The target is a bacterial acylphosphatase, an enzyme that hydrolyses acyl phosphates.

Target sequence: MNVDAFEVRVRGRVHGVCFRASTRRAAPELGLVGWVRDEADGSVAMHVHGPPGALEQFQAWTHRGPPGARVDTVEVASVAVESRLETFEVRR

Starting binder, a 75-residue minibinder: QFENSNTVTFRNMAELKAYIRRMRRFAREHGDEELARRLEEFERQVPDDDDNFLGFVLAFAPYFVAFRRFVRRLQ

Predicted starting complex, target first:
Amino acid sequence: MNVDAFEVRVRGRVHGVCFRASTRRAAPELGLVGWVRDEADGSVAMHVHGPPGALEQFQAWTHRGPPGARVDTVEVASVAVESRLETFEVRR
Amino acid sequence: QFENSNTVTFRNMAELKAYIRRMRRFAREHGDEELARRLEEFERQVPDDDDNFLGFVLAFAPYFVAFRRFVRRLQ
């Protein structure tokens, strides 16, 4: 089984619980496992694994993002799978 | 150059599309035609404006993981 995962860090005006809540609502419908977290520096970070095709449908859920969010940069990293994640959750 | 970078940062859709193009050429040049074909298909889906930029980067991420796996096999 493939155990590779990715992390994504979003910087900009990405405030508020709506961004985290929207991701938590969408991720299970897309078959994604992992977490999303606000970082102390104001960014939002995500750790995700799931089938490659599941993420290709993200366009629909981006319309549910918070109004007024402005994305300056997005960083993608290839990382090891965090052990035994079975759901997608919001972390602190 | 791809050899020591598990991380990439994008500021807009143009940068994303350009990176996918570089990945596609690299995969084809190094013999993974299937990966190159999949990257080409995704490249065609990426628009030229920044509408839904975050969504397209999230859709890109699994291709980045697959690409990094391929590069590791070459080393």

The binder's strand pairs with a target strand, its N6, V8 and F10 making backbone hydrogen bonds to target S78, V76 and V74. Its third helix lays F53, L54, V57, L58, F60, A61, P62, F64 and V65 on a largely hydrophobic surface that includes target F6, V8, V10, F19, L55, F58, V74 and V76. Further along, binder R69 and R72 form salt bridges with target D4.

Every structure and every effect on binding here is computed, and none is measured. Each variant carries replacements in the binder and is compared with the reference, the best design so far, which at first is the starting one.

We begin with N6P and V65M. Binder N6 pairs with target S78, and V65 rests on target D4, F6 and S78. Should this variant be expected to bind worse than the reference?

Prediction: No, about the same. Proline keeps the backbone bond, while methionine trades target S78 for A5, apparently an even exchange.

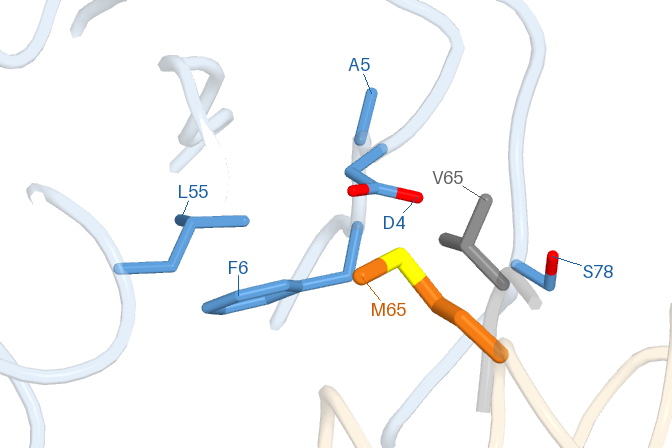
V65M near target D4, A5, F6 and S78, with the old side chain gray, the new one orange and target residues blue. Only one of the repeated predictions is pictured each time, with dashes for its possible hydrogen bonds; a bond that most other predictions lack is treated as absent in the text.

The next variant carries L58F and Y63H. Binder L58 lies against target V8 and F58, and Y63 grazes target E56. Which tag fits its predicted binding: better, worse or tie?

Prediction: Tie. The phenylalanine adds target F6, M46 and T62, and the histidine has no lasting contact. The hydrophobic patch seems to accept a ring without rewarding it.

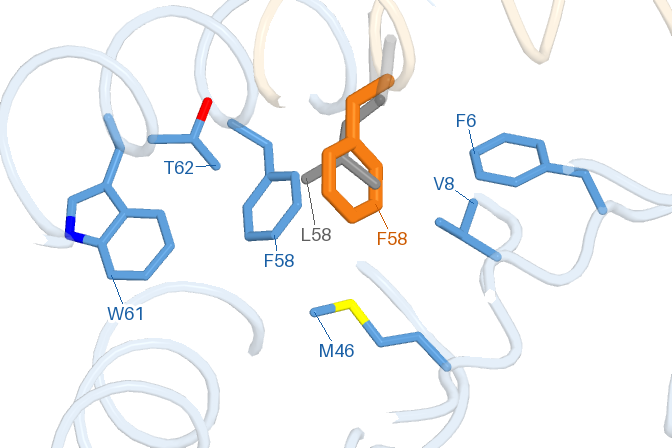
L58F among target F6, V8, M46, F58 and T62.

Now take L58W, R69H and R72H, changing the leucine on target V8 and F58 and both arginines paired with target D4. Could these give a tighter modelled hold?

Prediction: No, a looser hold. Tryptophan reaches further, to target F6, M46, V48 and T62. Binder H69 hydrogen-bonds to target D4, H72 loses touch, and R38 gains a salt bridge to target E56. An oversized ring or the loss of both D4 salt bridges could be responsible.

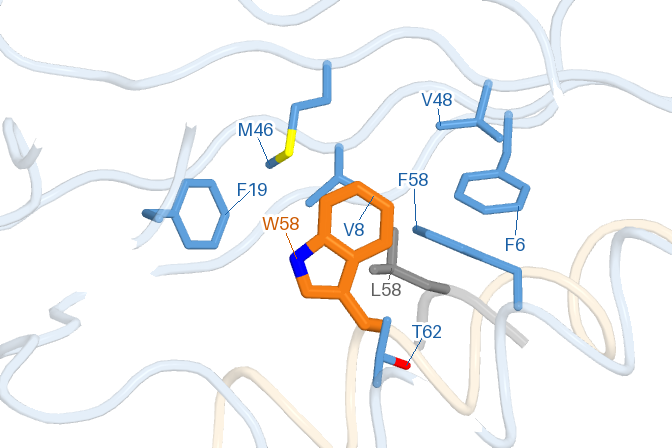
L58W among target F6, V8, M46, V48, F58 and T62.

Consider F60Y, F64S and V65R. Binder F60 touches target V76, F64 covers target V76, A77 and S78, and V65 meets target D4, F6 and S78. Do these push predicted affinity up or down?

Prediction: Down, by a lot. Binder Y60 and S64 make no steady contact. R65 forms a salt bridge with target D4, but R69 loses its own. Stripping hydrophobic cover from the target's strands probably costs more than a relocated charge pair returns.

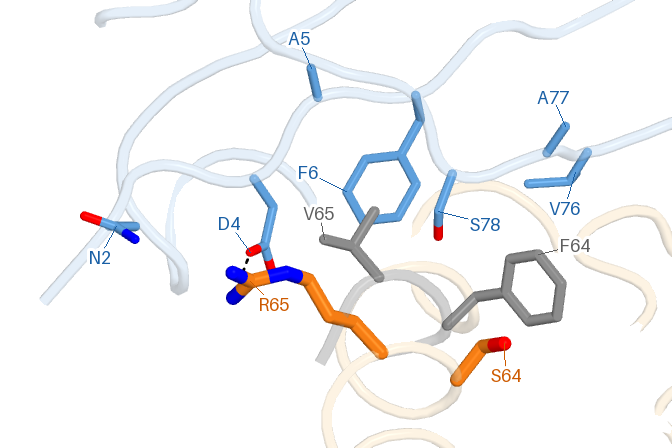
V65R and F64S near target D4, F6, V76, A77 and S78.

V8L and F10M alter the binder residues whose backbones pair with target V76 and V74. If these were the only differences from the reference, would computed binding remain the same?

Prediction: Yes, about the same. Both hydrogen bonds survive, and binder R11 takes over from T9 on target T73. Main-chain pairing seems to tolerate these other hydrophobic side chains.

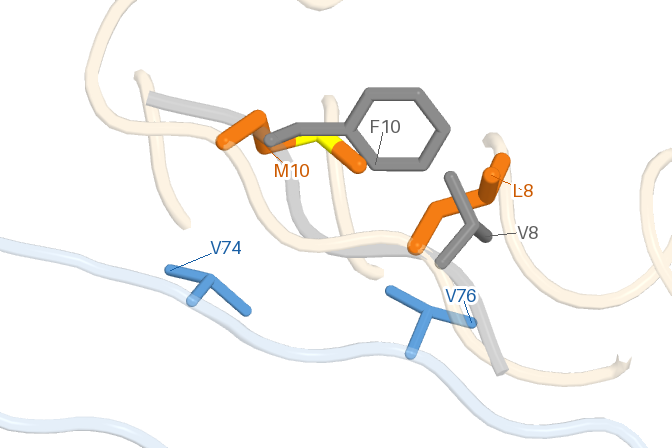
F10M and V8L beside target V74 and V76.

In the variant with A61W and P62V, both old residues touch target F6, and the proline also meets target L55. Should we expect worse binding than the reference?

Prediction: Yes, worse. Tryptophan contacts target F6 and L55, while valine leaves F6 and sits on L55 and Q59. Binder F64 also loses target V76. Extra bulk at this close approach may displace the helix.

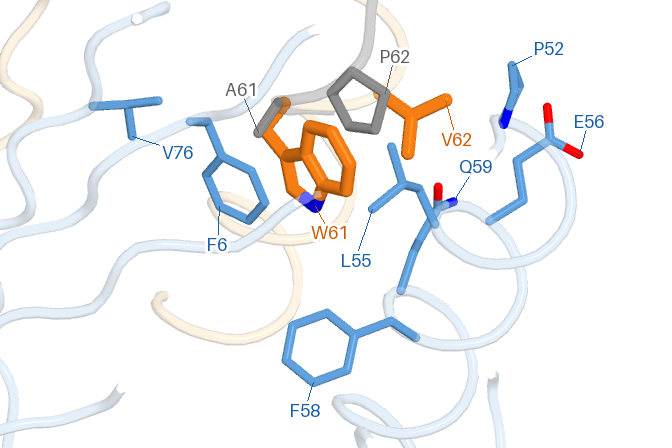
A61W and P62V near target F6, L55, Q59 and V76.

Next come N6A and R72Q. Binder N6 bonds to the backbone of target S78, and R72 pairs with target D4. Is the predicted tag better, worse or tie?

Prediction: Tie. Alanine keeps the backbone bond, and glutamine has no steady partner. The salt bridge from position 72 looks dispensable, perhaps because exposed charges are well satisfied by water.

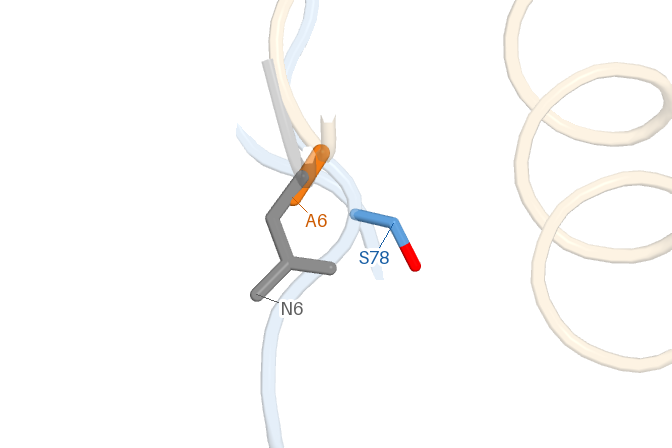
N6A beside target S78.

R69K and R72S replace both binder arginines that pair with target D4. Could they tighten the modelled hold?

Prediction: No, the hold stays similar. Lysine keeps a salt bridge to target D4 and touches target N2, while serine makes no lasting contact. One positive partner appears to be enough.

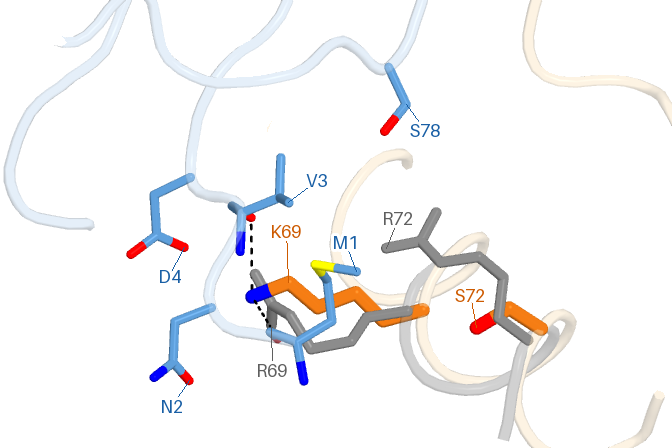
R69K and R72S near target N2 and D4.

With G55R and R72A, a glycine that brushes target T62 changes along with an arginine paired with target D4. Which way does predicted affinity move?

Prediction: Neither direction, it seems. Binder R55 lies along target T62 and H63, and A72 is out of contact. Position 55 apparently has room for a long, flexible side chain.

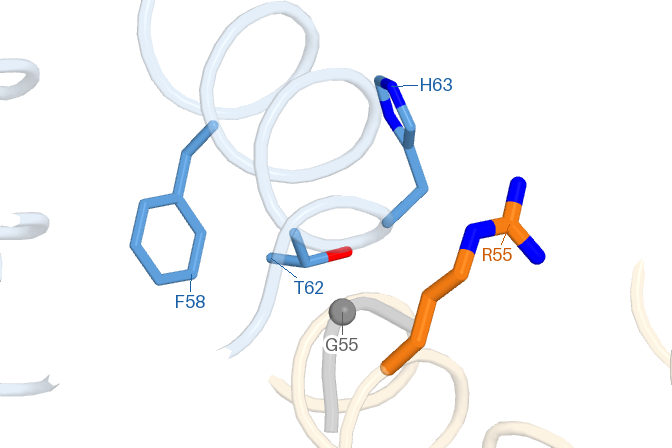
G55R beside target T62 and H63.

Take L58V, F60M and A61K together. Binder L58 touches target V8 and F58, F60 touches target V76, and A61 touches target F6. Would computed binding stay the same?

Prediction: No, it would decrease. Valine retains only target F58, while methionine stays on target V76. Lysine touches target F6 and hydrogen-bonds to target H49, but binder P62 loses target F6 and L55. An underfilled patch and a long charged residue at a tight spot are both plausible causes.

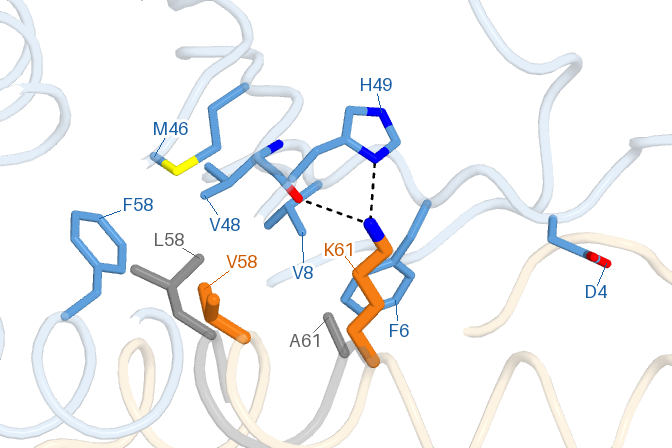
L58V and A61K near target F6, V8, H49 and F58.

Another variant combines N52D and L58F. Binder N52 skims target Q59, T62 and H63, and L58 sits on target V8 and F58. Is it expected to bind worse than the reference?

Prediction: No, about the same. Aspartate makes no steady contact, and the ring now meets target V8, F19 and M46. Binder R38 gains a salt bridge to target E56. Again, phenylalanine seems to fit without advantage.

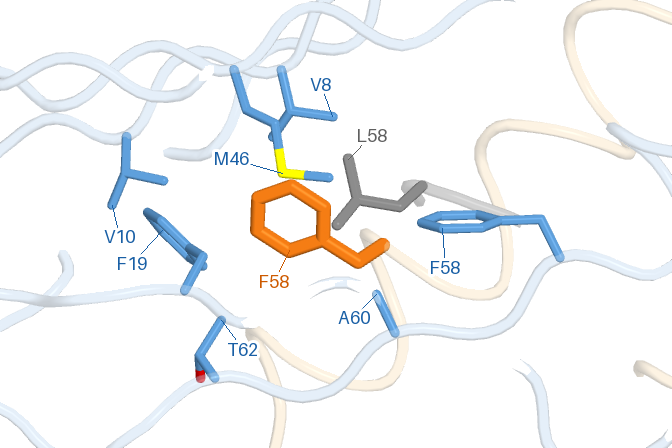
L58F among target V8, F19, M46 and F58.

Now consider L54F and G55A. Binder L54 nestles against target V10, F19 and V74, and G55 grazes target T62. Which predicted tag applies: better, worse or tie?

Prediction: Worse. Phenylalanine adds target M46, and alanine touches target Q59 and T62, so lost contacts are not the explanation. Since position 55 accepted arginine, crowding at 54 is the likelier cause, though it is not tested alone.

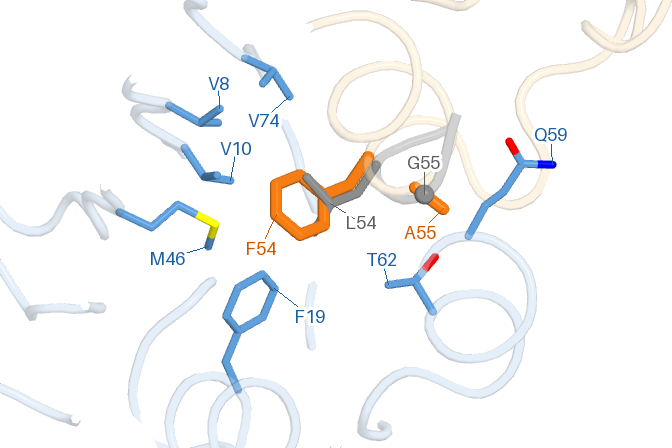
L54F and G55A near target V10, F19, M46, Q59, T62 and V74.

T7R, L58F and F60M change binder residues resting, respectively, on target E75, on V8 and F58, and on V76. Could the modelled hold become tighter?

Prediction: No, it stays similar. Arginine forms a salt bridge with target E75, phenylalanine adds target F6, M46 and T62, and methionine keeps target V76. Binder P62 loses target L55, so gains and losses may cancel.

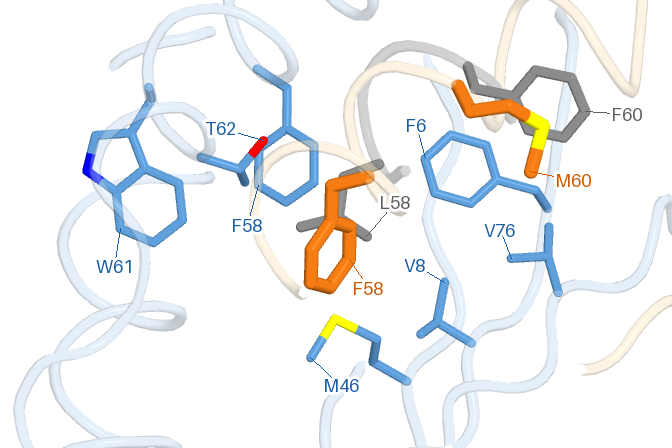
L58F and F60M near target F6, V8, M46, F58, T62 and V76.

A59G and A66R replace two alanines in the binder's third helix, neither in steady contact with the target. Does predicted affinity go up or down?

Prediction: Up, and this variant becomes the reference. Binder G59 lightly touches target Q59 and T62, while R66 has no steady partner. Binder F56 now meets target H63, and Y63 meets target Q59. Losing a methyl group may let the helices approach more closely, although arginine could also contribute.

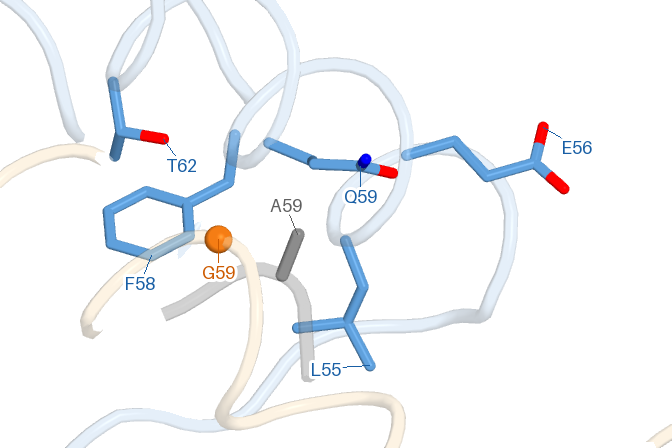
A59G near target Q59 and T62.

R24K, F42L and D51G fall in the binder's first helix, second helix and a loop, where none of the old residues has a steady target contact. With only these differences, would computed binding remain the same?

Prediction: No, it would increase, and all three are carried forward. Binder L42 brushes target Q59 and H63, Q45 gains target H63, and K24 and G51 stay out of contact. These modest changes explain little, and an adjustment within the binder's fold is possible.

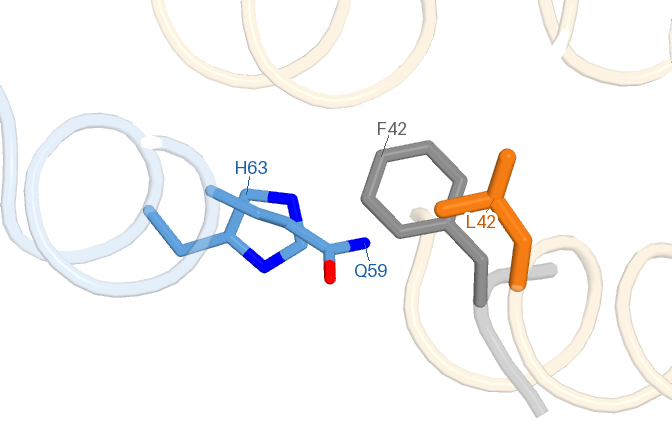
F42L near target Q59 and H63.

Next are F10S and F56L. Binder F10 pairs through its backbone with target V74, and F56 leans on target H63. Should predicted binding be worse than the reference?

Prediction: Yes, far worse. The binder can no longer be placed reliably, so no new contacts can be described. Methionine was tolerated at 10, which suggests that small, polar serine removes hydrophobic support for the strand. F56L may share the blame.

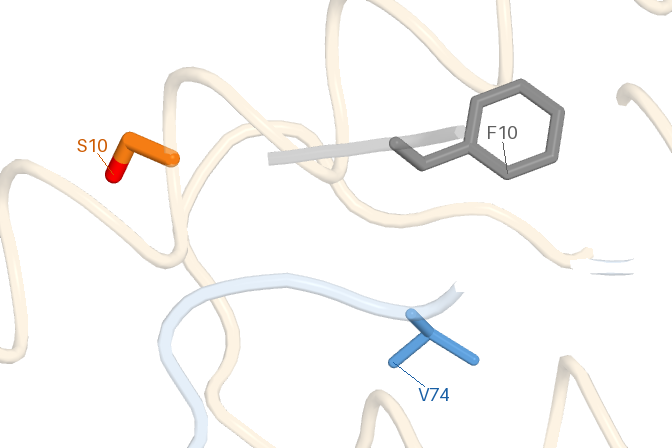
F10S beside target V74, with the variant laid onto the reference's pose.

For L54V and Y63M, the old leucine contacts target V10, F19, V71 and V74, while the tyrosine just reaches target Q59. Is the predicted tag better, worse or tie?

Prediction: Worse, by a wide margin. Valine loses target V74, and methionine makes no lasting contact. Valine is shorter and less suited to helices, so it may seat poorly. Together with the L54F variant, this suggests a pocket sized for leucine.

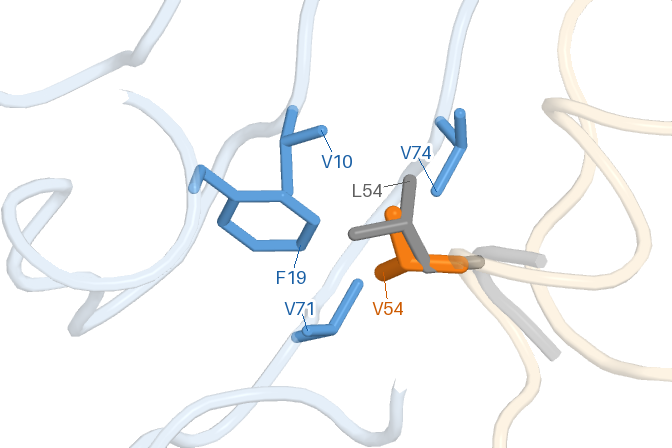
L54V among target V10, F19, V71 and V74.

Consider T7S, F56L and R69Q. In the reference, binder T7 touches target E75, F56 touches target H63, and R69 only skims target N2, V3 and D4. Could these tighten the modelled hold?

Prediction: No, it loosens. Serine hydrogen-bonds to target E75 and glutamine to target D4, but leucine loses target H63. Both variants containing F56L fall behind, which points to the aromatic ring without isolating it.

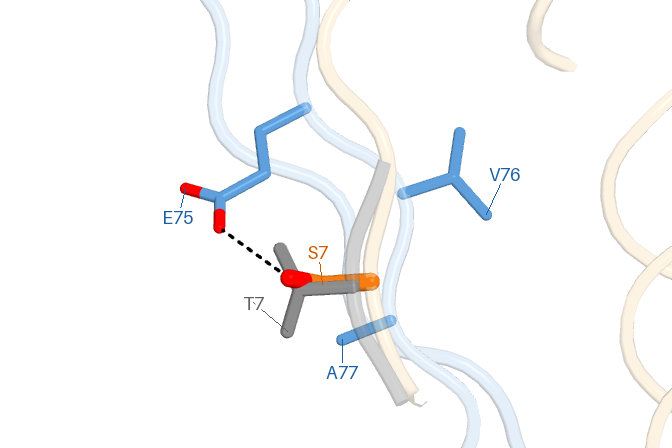
T7S beside target E75 and A77.

L16F changes a first-helix residue with no steady target contact, and Y63L changes the tyrosine grazing target Q59. Do they push predicted affinity up or down?

Prediction: Up, and both are kept. Neither new side chain has a steady target contact. Binder G59 gains a backbone hydrogen bond to target Q59 and T7 reaches target A77, while Q45 leaves target H63. The benefit is probably indirect, perhaps through repacking within the binder.

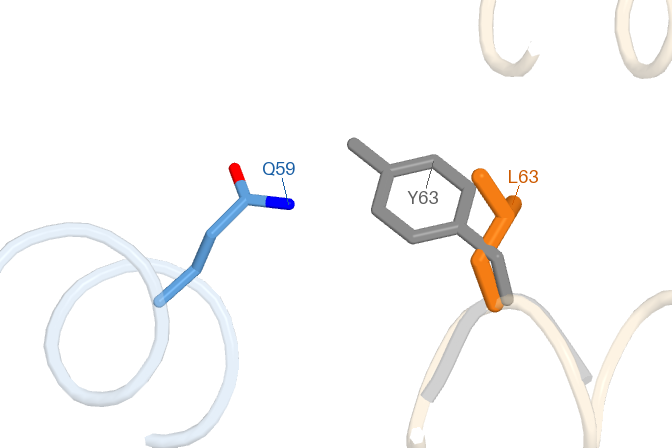
Y63L near target Q59.

This variant is the best overall, with predicted binding far better than at the start and a confidently modelled interface. It carries L16F, R24K, F42L, D51G, A59G, Y63L and A66R.

Final binder: QFENSNTVTFRNMAEFKAYIRRMKRFAREHGDEELARRLEELERQVPDDDGNFLGFVLGFAPLFVRFRRFVRRLQ

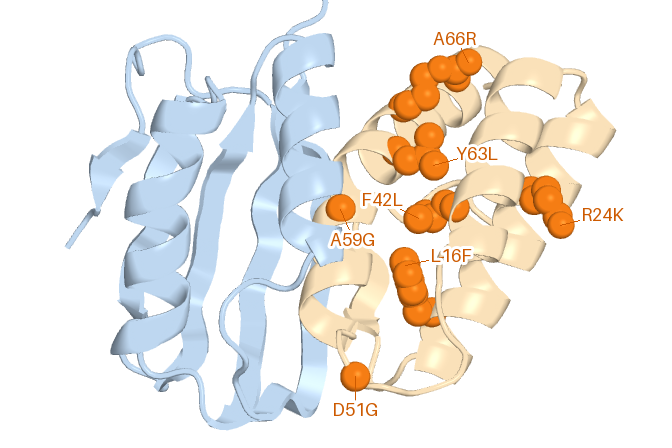
The final complex, with the target pale blue, the binder pale orange and side chains that differ from the start as orange spheres.

For this target, the predictions favor a paired strand beside a closely fitted hydrophobic helix. Binder positions 6, 8 and 10 supply backbone bonds to target S78, V76 and V74. Position 6 accepts varied side chains, while 10 appears to need a sizeable hydrophobic one.

On the helix, the favored choices are leucine at 54 against target V10, F19, V71 and V74, leucine or phenylalanine at 58 against target V8, and compact A61 and P62 over target F6. Binder F53, V57, F64 and V65 complete the cover of the target's strands, and methionine is tolerated at 60 and 65. Facing target Q59, T62 and H63, the best design uses phenylalanine at 56 and glycine at 55 and 59, with hydrogen bonds from N52 and both glycine backbones. A positive residue at 69 suits target D4, while a second at 72 seems optional.

Because replacements come in groups, the cautions are inferences: avoid resizing 54, valine or tryptophan at 58, bulk at 61, polar residues at 10, 64 and 65, and removing the ring at 56. Extra contacts alone do not reliably raise predicted affinity. The gains all come from variants that leave the central hydrophobic contacts in place and change residues that had little or no contact with the target.